Biochemist: The surface our binder covers is mostly loops, with a little strand and helix, on a Barwin-like endoglucanase from Agaricales.

The target sequence is: MLQFVTLAILALSAVAKPVSTSVEASSAVITGGFASFFSQNGLAGACGAVHRDSDFIAAIDISRYGSATTSPLCGRQVQITNANNGKSVVVTIADACFTCPNANSFDLSTGAFQAIASLADGLVPITWSFL

The starting minibinder is: DEEERARLMAERAIDRLIQKFPQLKEKFEKLDSLDDLDEKGAEAEENYPKGAKPYITGDSVTVPFPVFENGKLIYKLVKFDLN

Structural biologist: The binder lays its first helix across that surface, with help from its strands. All structures and binding changes here are computed, not measured. I'll mark target residues as such; the rest are the binder's. Each variant is compared with the parent, the best design so far.

Biochemist: If p.Asp38Tyr and p.Lys53Arg are made, does binding suffer?

Structural biologist: No, it is predicted to hold steady, so the parent stays. Position 38 makes no lasting contact either way. In a loop, Arg53 gains a salt bridge to target Asp61 that lysine lacks, but Glu11 and Val63 lose contacts, perhaps offsetting it.

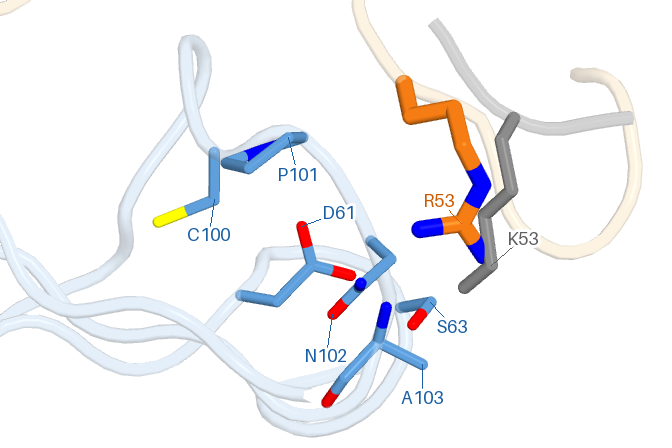
Position 53 in p.Lys53Arg near target Asp61, Asn102 and Ala103, with the old side chain gray, the new orange and target residues blue. Each close-up shows one of several predicted models, with close polar atoms joined by dashes; the discussion ignores those that don't recur across predictions.

Biochemist: Is p.Arg16Phe with p.Tyr75Arg a neutral change?

Structural biologist: No, it is predicted to be very detrimental, with no reliable pose. In the parent, Arg16 on the first helix lies against target Phe38 and pairs with target Asp95, while Tyr75 on the third strand meets target Ile62. Losing either the charge or the aromatic ring could be responsible.

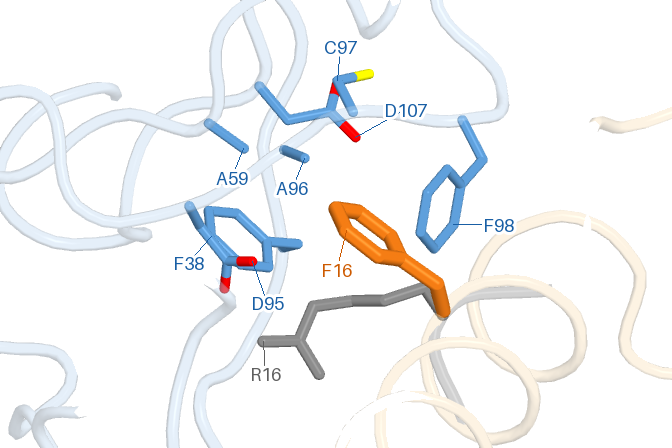
The p.Arg16Phe site, with target Phe38 and Asp95.

Biochemist: Are p.Pro54Gly and p.Thr62Ile tolerated without loss of affinity?

Structural biologist: Yes, with predicted affinity about unchanged, so neither is adopted. Loop position 54 only grazes target Phe98 and Cys100 before and after, and strand position 62 makes no steady contact.

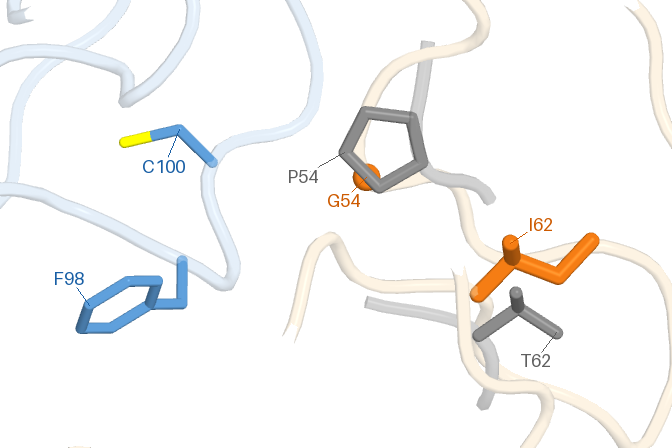
Edits p.Pro54Gly and p.Thr62Ile, with target Phe98 and Cys100.

Biochemist: Does the variant with p.Arg12Met, p.Ala13Trp and p.Gln19Leu retain less affinity than the parent?

Structural biologist: Yes, far less is predicted, and its placement is uncertain. These helix edits remove Arg12's salt bridge to target Asp95 and Gln19's hydrogen bond to the backbone of target Ser39. Tryptophan may also be too large where Ala13 sits against target Phe98.

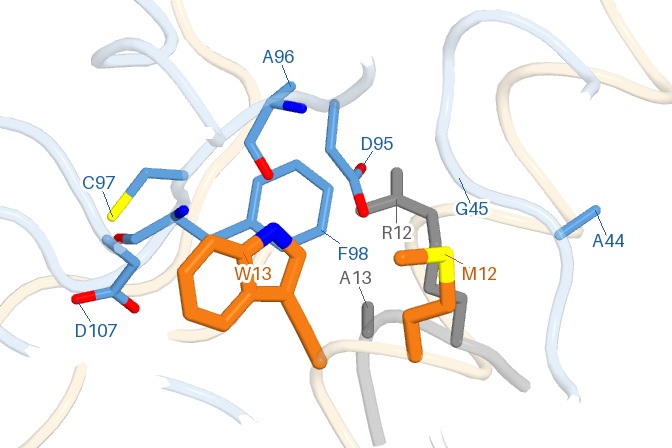
Edits p.Arg12Met and p.Ala13Trp overlaid on the parent's pose, with target Asp95 and Phe98.

Biochemist: How do p.Gln19Lys and p.Tyr75Asp look for binding?

Structural biologist: Very poor in the prediction, with no dependable pose. Lysine may not reproduce Gln19's bond to target Ser39, and aspartate puts a charge where Tyr75 meets the hydrophobic target Ile62. I can't separate the two.

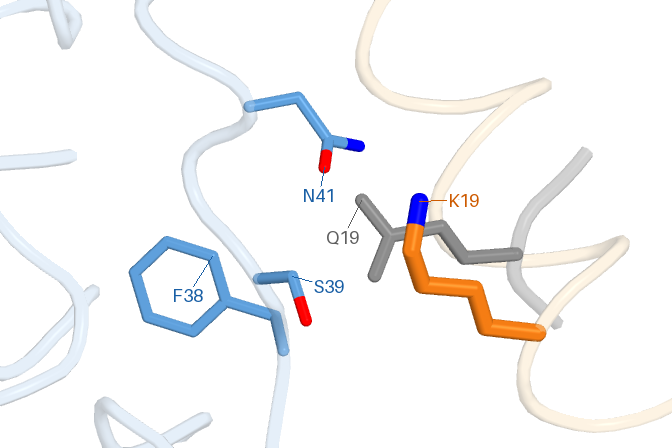
The p.Gln19Lys site, with target Phe38, Ser39 and Asn41.

Biochemist: Would binding suffer with p.Arg12Thr and p.Val63Ile?

Structural biologist: No, predicted binding actually improves, and this becomes the parent. Thr12 gives up arginine's salt bridge to target Asp95 and hydrogen-bonds to the backbone of target Ala44, so that bridge is dispensable. Ile63, on the second strand, touches target Phe98 as valine does. Glu2 and Leu73 now reach target Thr69, and Tyr75 bonds to the backbone of target Gly66, suggesting that the binder settles differently.

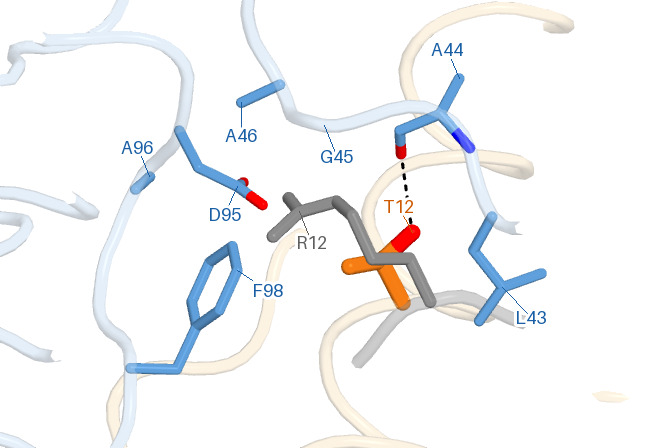
The p.Arg12Thr site, with target Ala44, Gly45 and Asp95.

Biochemist: Are p.Gln19Glu and p.Pro54Leu neutral together?

Structural biologist: No, they are predicted to be detrimental. Glu19 keeps the bond to target Ser39's backbone and adds contact with target Phe38, while Leu54 touches target Thr99 and Cys100 as proline does. Asp15 loses packing against target Asn41, but the contacts don't clearly explain the decline.

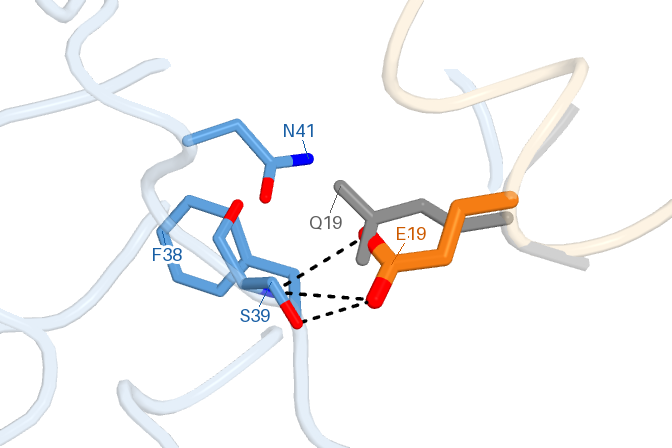
The p.Gln19Glu site, with target Phe38 and Ser39.

Biochemist: Does affinity survive p.Asp15Asn and p.Glu45Val?

Structural biologist: No, predicted affinity falls. On the first helix, Asp15 hydrogen-bonds to target Asn41 and rests on target Leu43; asparagine keeps only the latter. Loop position 45 makes no steady contact either way, so I suspect carboxylate is the better acceptor for target Asn41. Glu2 also lets go of target Thr69.

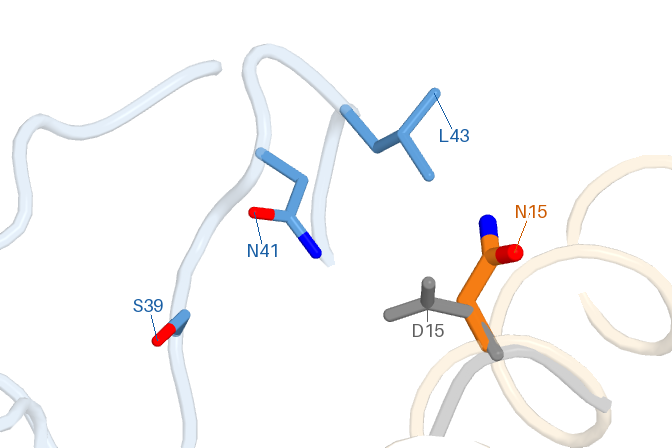
The p.Asp15Asn site, with target Asn41 and Leu43.

Biochemist: Does the p.Arg16Ile, p.Leu17Ile and p.Gln19Phe variant retain less affinity?

Structural biologist: Yes, much less is predicted, and no convincing pose emerges. Leu17 only brushes target Thr99 in the parent. The likelier costs are at 16 and 19, where hydrophobic side chains cannot supply the salt bridge to target Asp95 or the hydrogen bond to target Ser39.

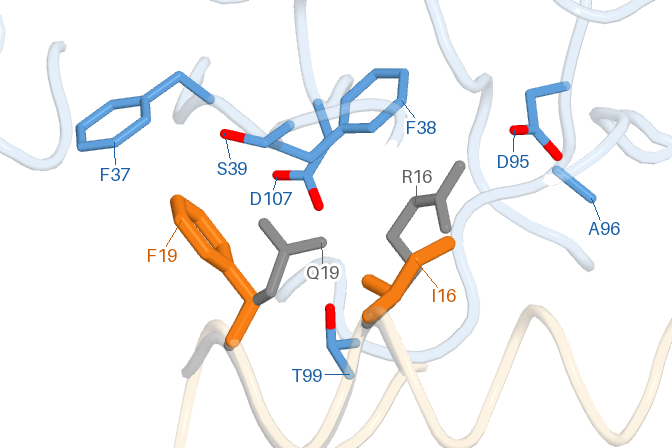
Edits p.Arg16Ile and p.Gln19Phe overlaid on the parent's pose, with target Phe38, Ser39 and Asp95.

Biochemist: What is the outlook for p.Arg5His with p.Met9Phe?

Structural biologist: Poor; modelled binding deteriorates. His5 preserves arginine's contacts with target Ala46 and Thr69, and Phe9 adds target Phe98 to methionine's contact with target Ala46. However, Glu2 loses its hydrogen bond to target Thr69 and Leu73 its packing there. The rigid rings may shift this end of the helix.

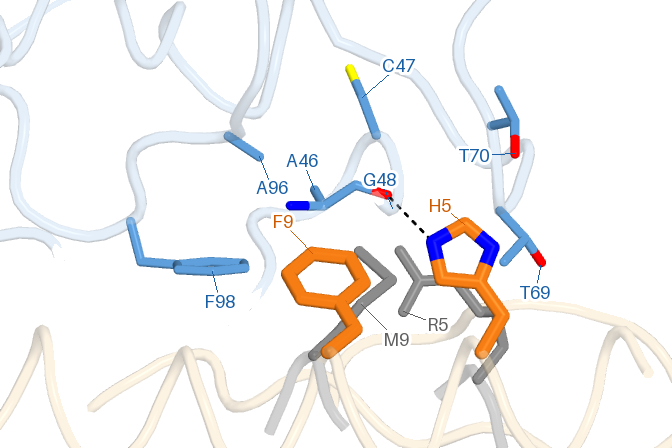
Edits p.Arg5His and p.Met9Phe, with target Ala46, Thr69 and Phe98.

Biochemist: If p.Glu2Asp, p.Ala52Pro and p.Lys53Arg are combined, does binding suffer?

Structural biologist: No, it is predicted to improve, and all three carry forward. Asp2 keeps the hydrogen bond to target Thr69, and Pro52 just reaches target Pro101. Where lysine leans on target Asn102, Arg53 pairs with target Asp61 and makes a backbone hydrogen bond with target Pro101. Met9 also gains target Phe98. Arg53 brings no net gain in the first variant, so it may need its new context, perhaps a loop stiffened by proline.

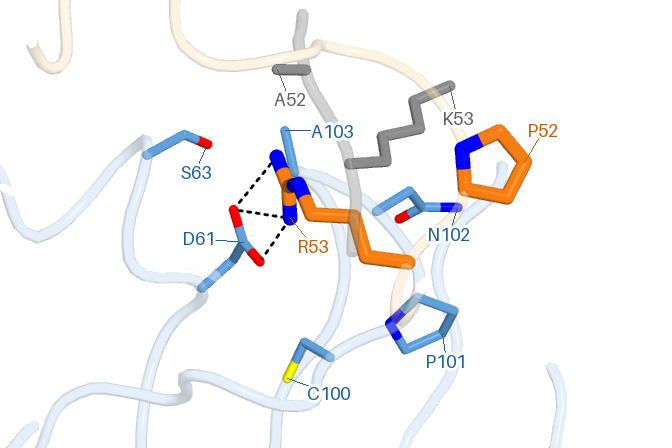
Edits p.Lys53Arg and p.Ala52Pro, with the old binder overlaid on the new pose, near target Asp61 and Pro101.

Biochemist: Is p.Ala13Ser with p.Leu73Tyr neutral for binding?

Structural biologist: No, the prediction is far worse, without a trustworthy pose. Serine brings a hydroxyl to Ala13's nonpolar contact with target Phe98. On the third strand, tyrosine may crowd target Ser67 and Thr69, where Leu73 fits. Either could be the cause.

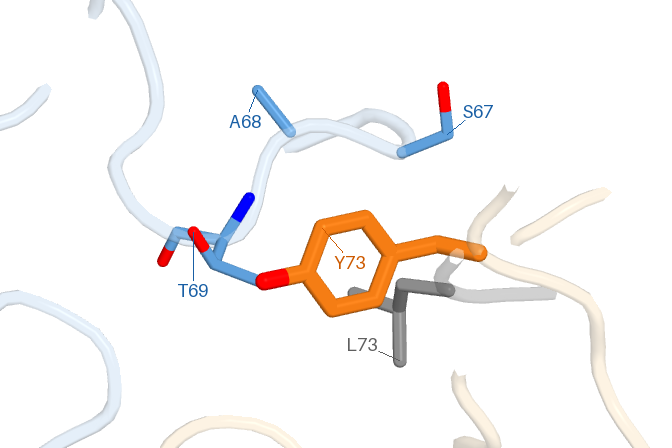
Edit p.Leu73Tyr overlaid on the parent's pose, with target Ser67, Ala68 and Thr69.

Biochemist: Are p.Gly51Arg and p.Pro52Val tolerated?

Structural biologist: No, much of the predicted affinity is lost. Position 51 makes no steady contact either way. Val52 meets target Ile62 instead of skimming target Pro101, while Pro64 loses target Ile62 and Met9 loses target Phe98. Replacing both glycine and proline plausibly reshapes the loop.

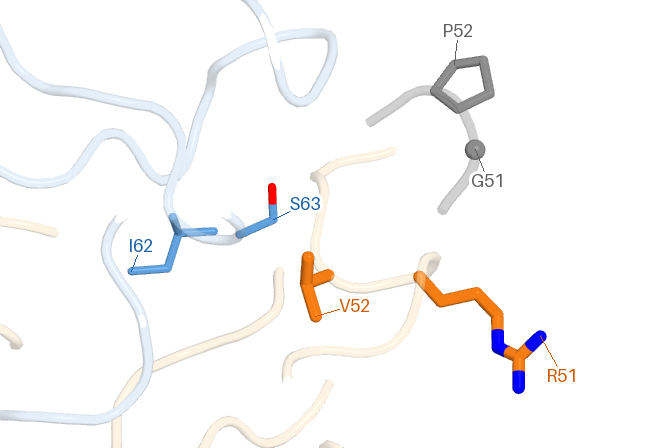
Edits p.Pro52Val and p.Gly51Arg, with the old binder overlaid on the new pose, near target Ile62 and Ser63.

Biochemist: Does the p.Pro49Leu and p.Ile74Val variant hold less affinity than the parent?

Structural biologist: No, it is predicted to hold more, and becomes the parent. Pro49, in the fourth helix, has no steady contact, whereas leucine reaches target Ile62, a good hydrophobic match. Strand position 74 stays off the target, so Leu49 is the likelier contributor, though it isn't tested alone.

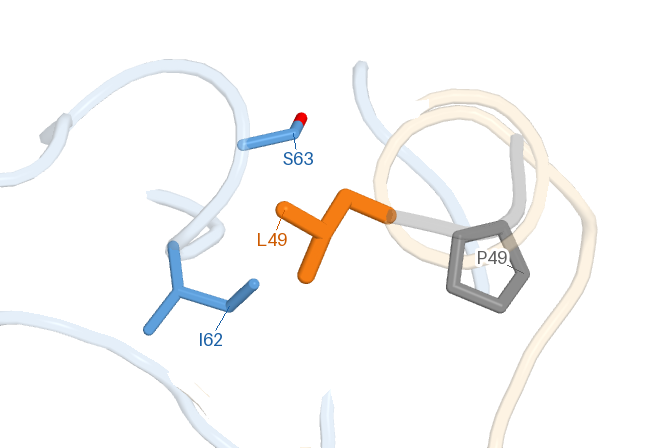
The p.Pro49Leu site, with target Ile62 and Ser63.

Biochemist: How does binding look with p.Gln23Ala and p.Tyr55Lys?

Structural biologist: Very poor; predicted binding drops sharply. Neither position, in the second helix and first strand respectively, steadily touches the target before or after. Leu49 loses target Ile62, so the effect may pass through the binder's own fold, but the contacts leave that open.

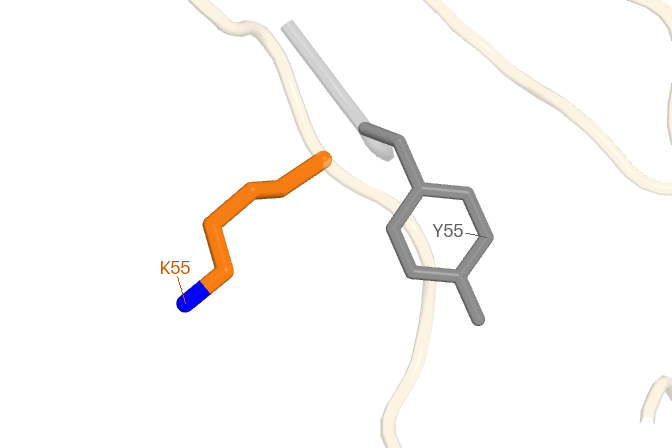
The p.Tyr55Lys site, with no target residue close enough to draw.

Biochemist: Would p.Met9Leu with p.Asp15Phe hurt binding?

Structural biologist: Yes, severely in the prediction, so the parent stays. Leu9 keeps methionine's contacts with target Ala46 and Phe98. Phe15 still lies against target Asn41 and Leu43 but, like Asn15, loses the hydrogen bond, which may be the main cost. Asp2, Gln19 and Tyr75 also shed packing contacts.

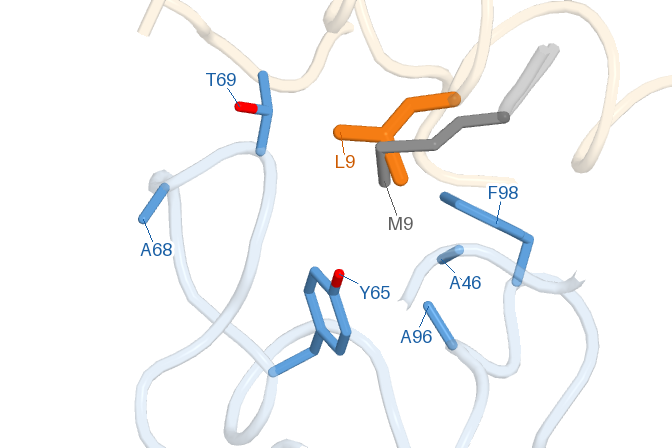
The p.Met9Leu site, with target Ala46 and Phe98.

Biochemist: Which design comes out best overall?

Structural biologist: The one carrying p.Glu2Asp, p.Arg12Thr, p.Pro49Leu, p.Ala52Pro, p.Lys53Arg, p.Val63Ile and p.Ile74Val. It is predicted to bind far better than the start, with a confidently modelled interface.

Its sequence is: DDEERARLMAETAIDRLIQKFPQLKEKFEKLDSLDDLDEKGAEAEENYLKGPRPYITGDSVTIPFPVFENGKLVYKLVKFDLN

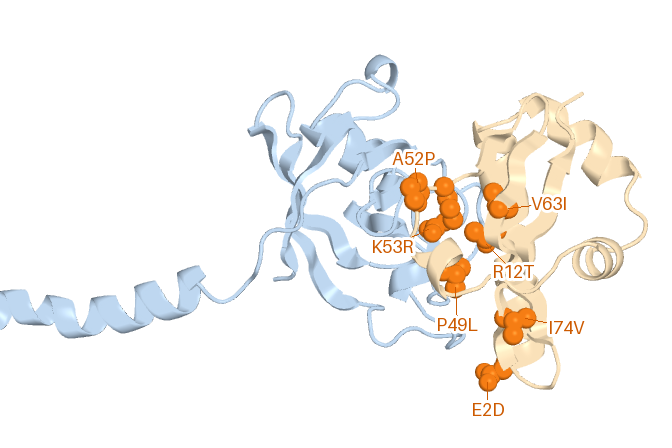
The whole final complex, with the target pale blue, the binder pale orange and side chains that differ from the start as orange spheres.

Biochemist: So what does this target want from a binder?

Structural biologist: The predictions favor hydrophobic cover for two residues, though the edits come in groups and single-position preferences are inferred. Target Phe98 takes flexible Met9, small Ala13, Pro66 and aromatic Tyr75. Target Ile62 takes Leu49, Pro64 and Tyr75 again.

Around these, they favor matched polar partners: positive Arg16, Lys20 and Arg53 for target Asp95, Asp107 and Asp61, respectively, with Asp15 bonding to target Asn41 and Gln19 to target Ser39. Asp2, Arg5 and Leu73 gather around target Thr69, and a small threonine serves at 12.

They argue against hydrophobic replacements at 15, 16 and 19, charge at 75, enlarging 13 or 73, and disturbing Gly51, Pro52 or Tyr55. An added contact is not enough by itself, since several variants gain one and still fare worse in the predictions.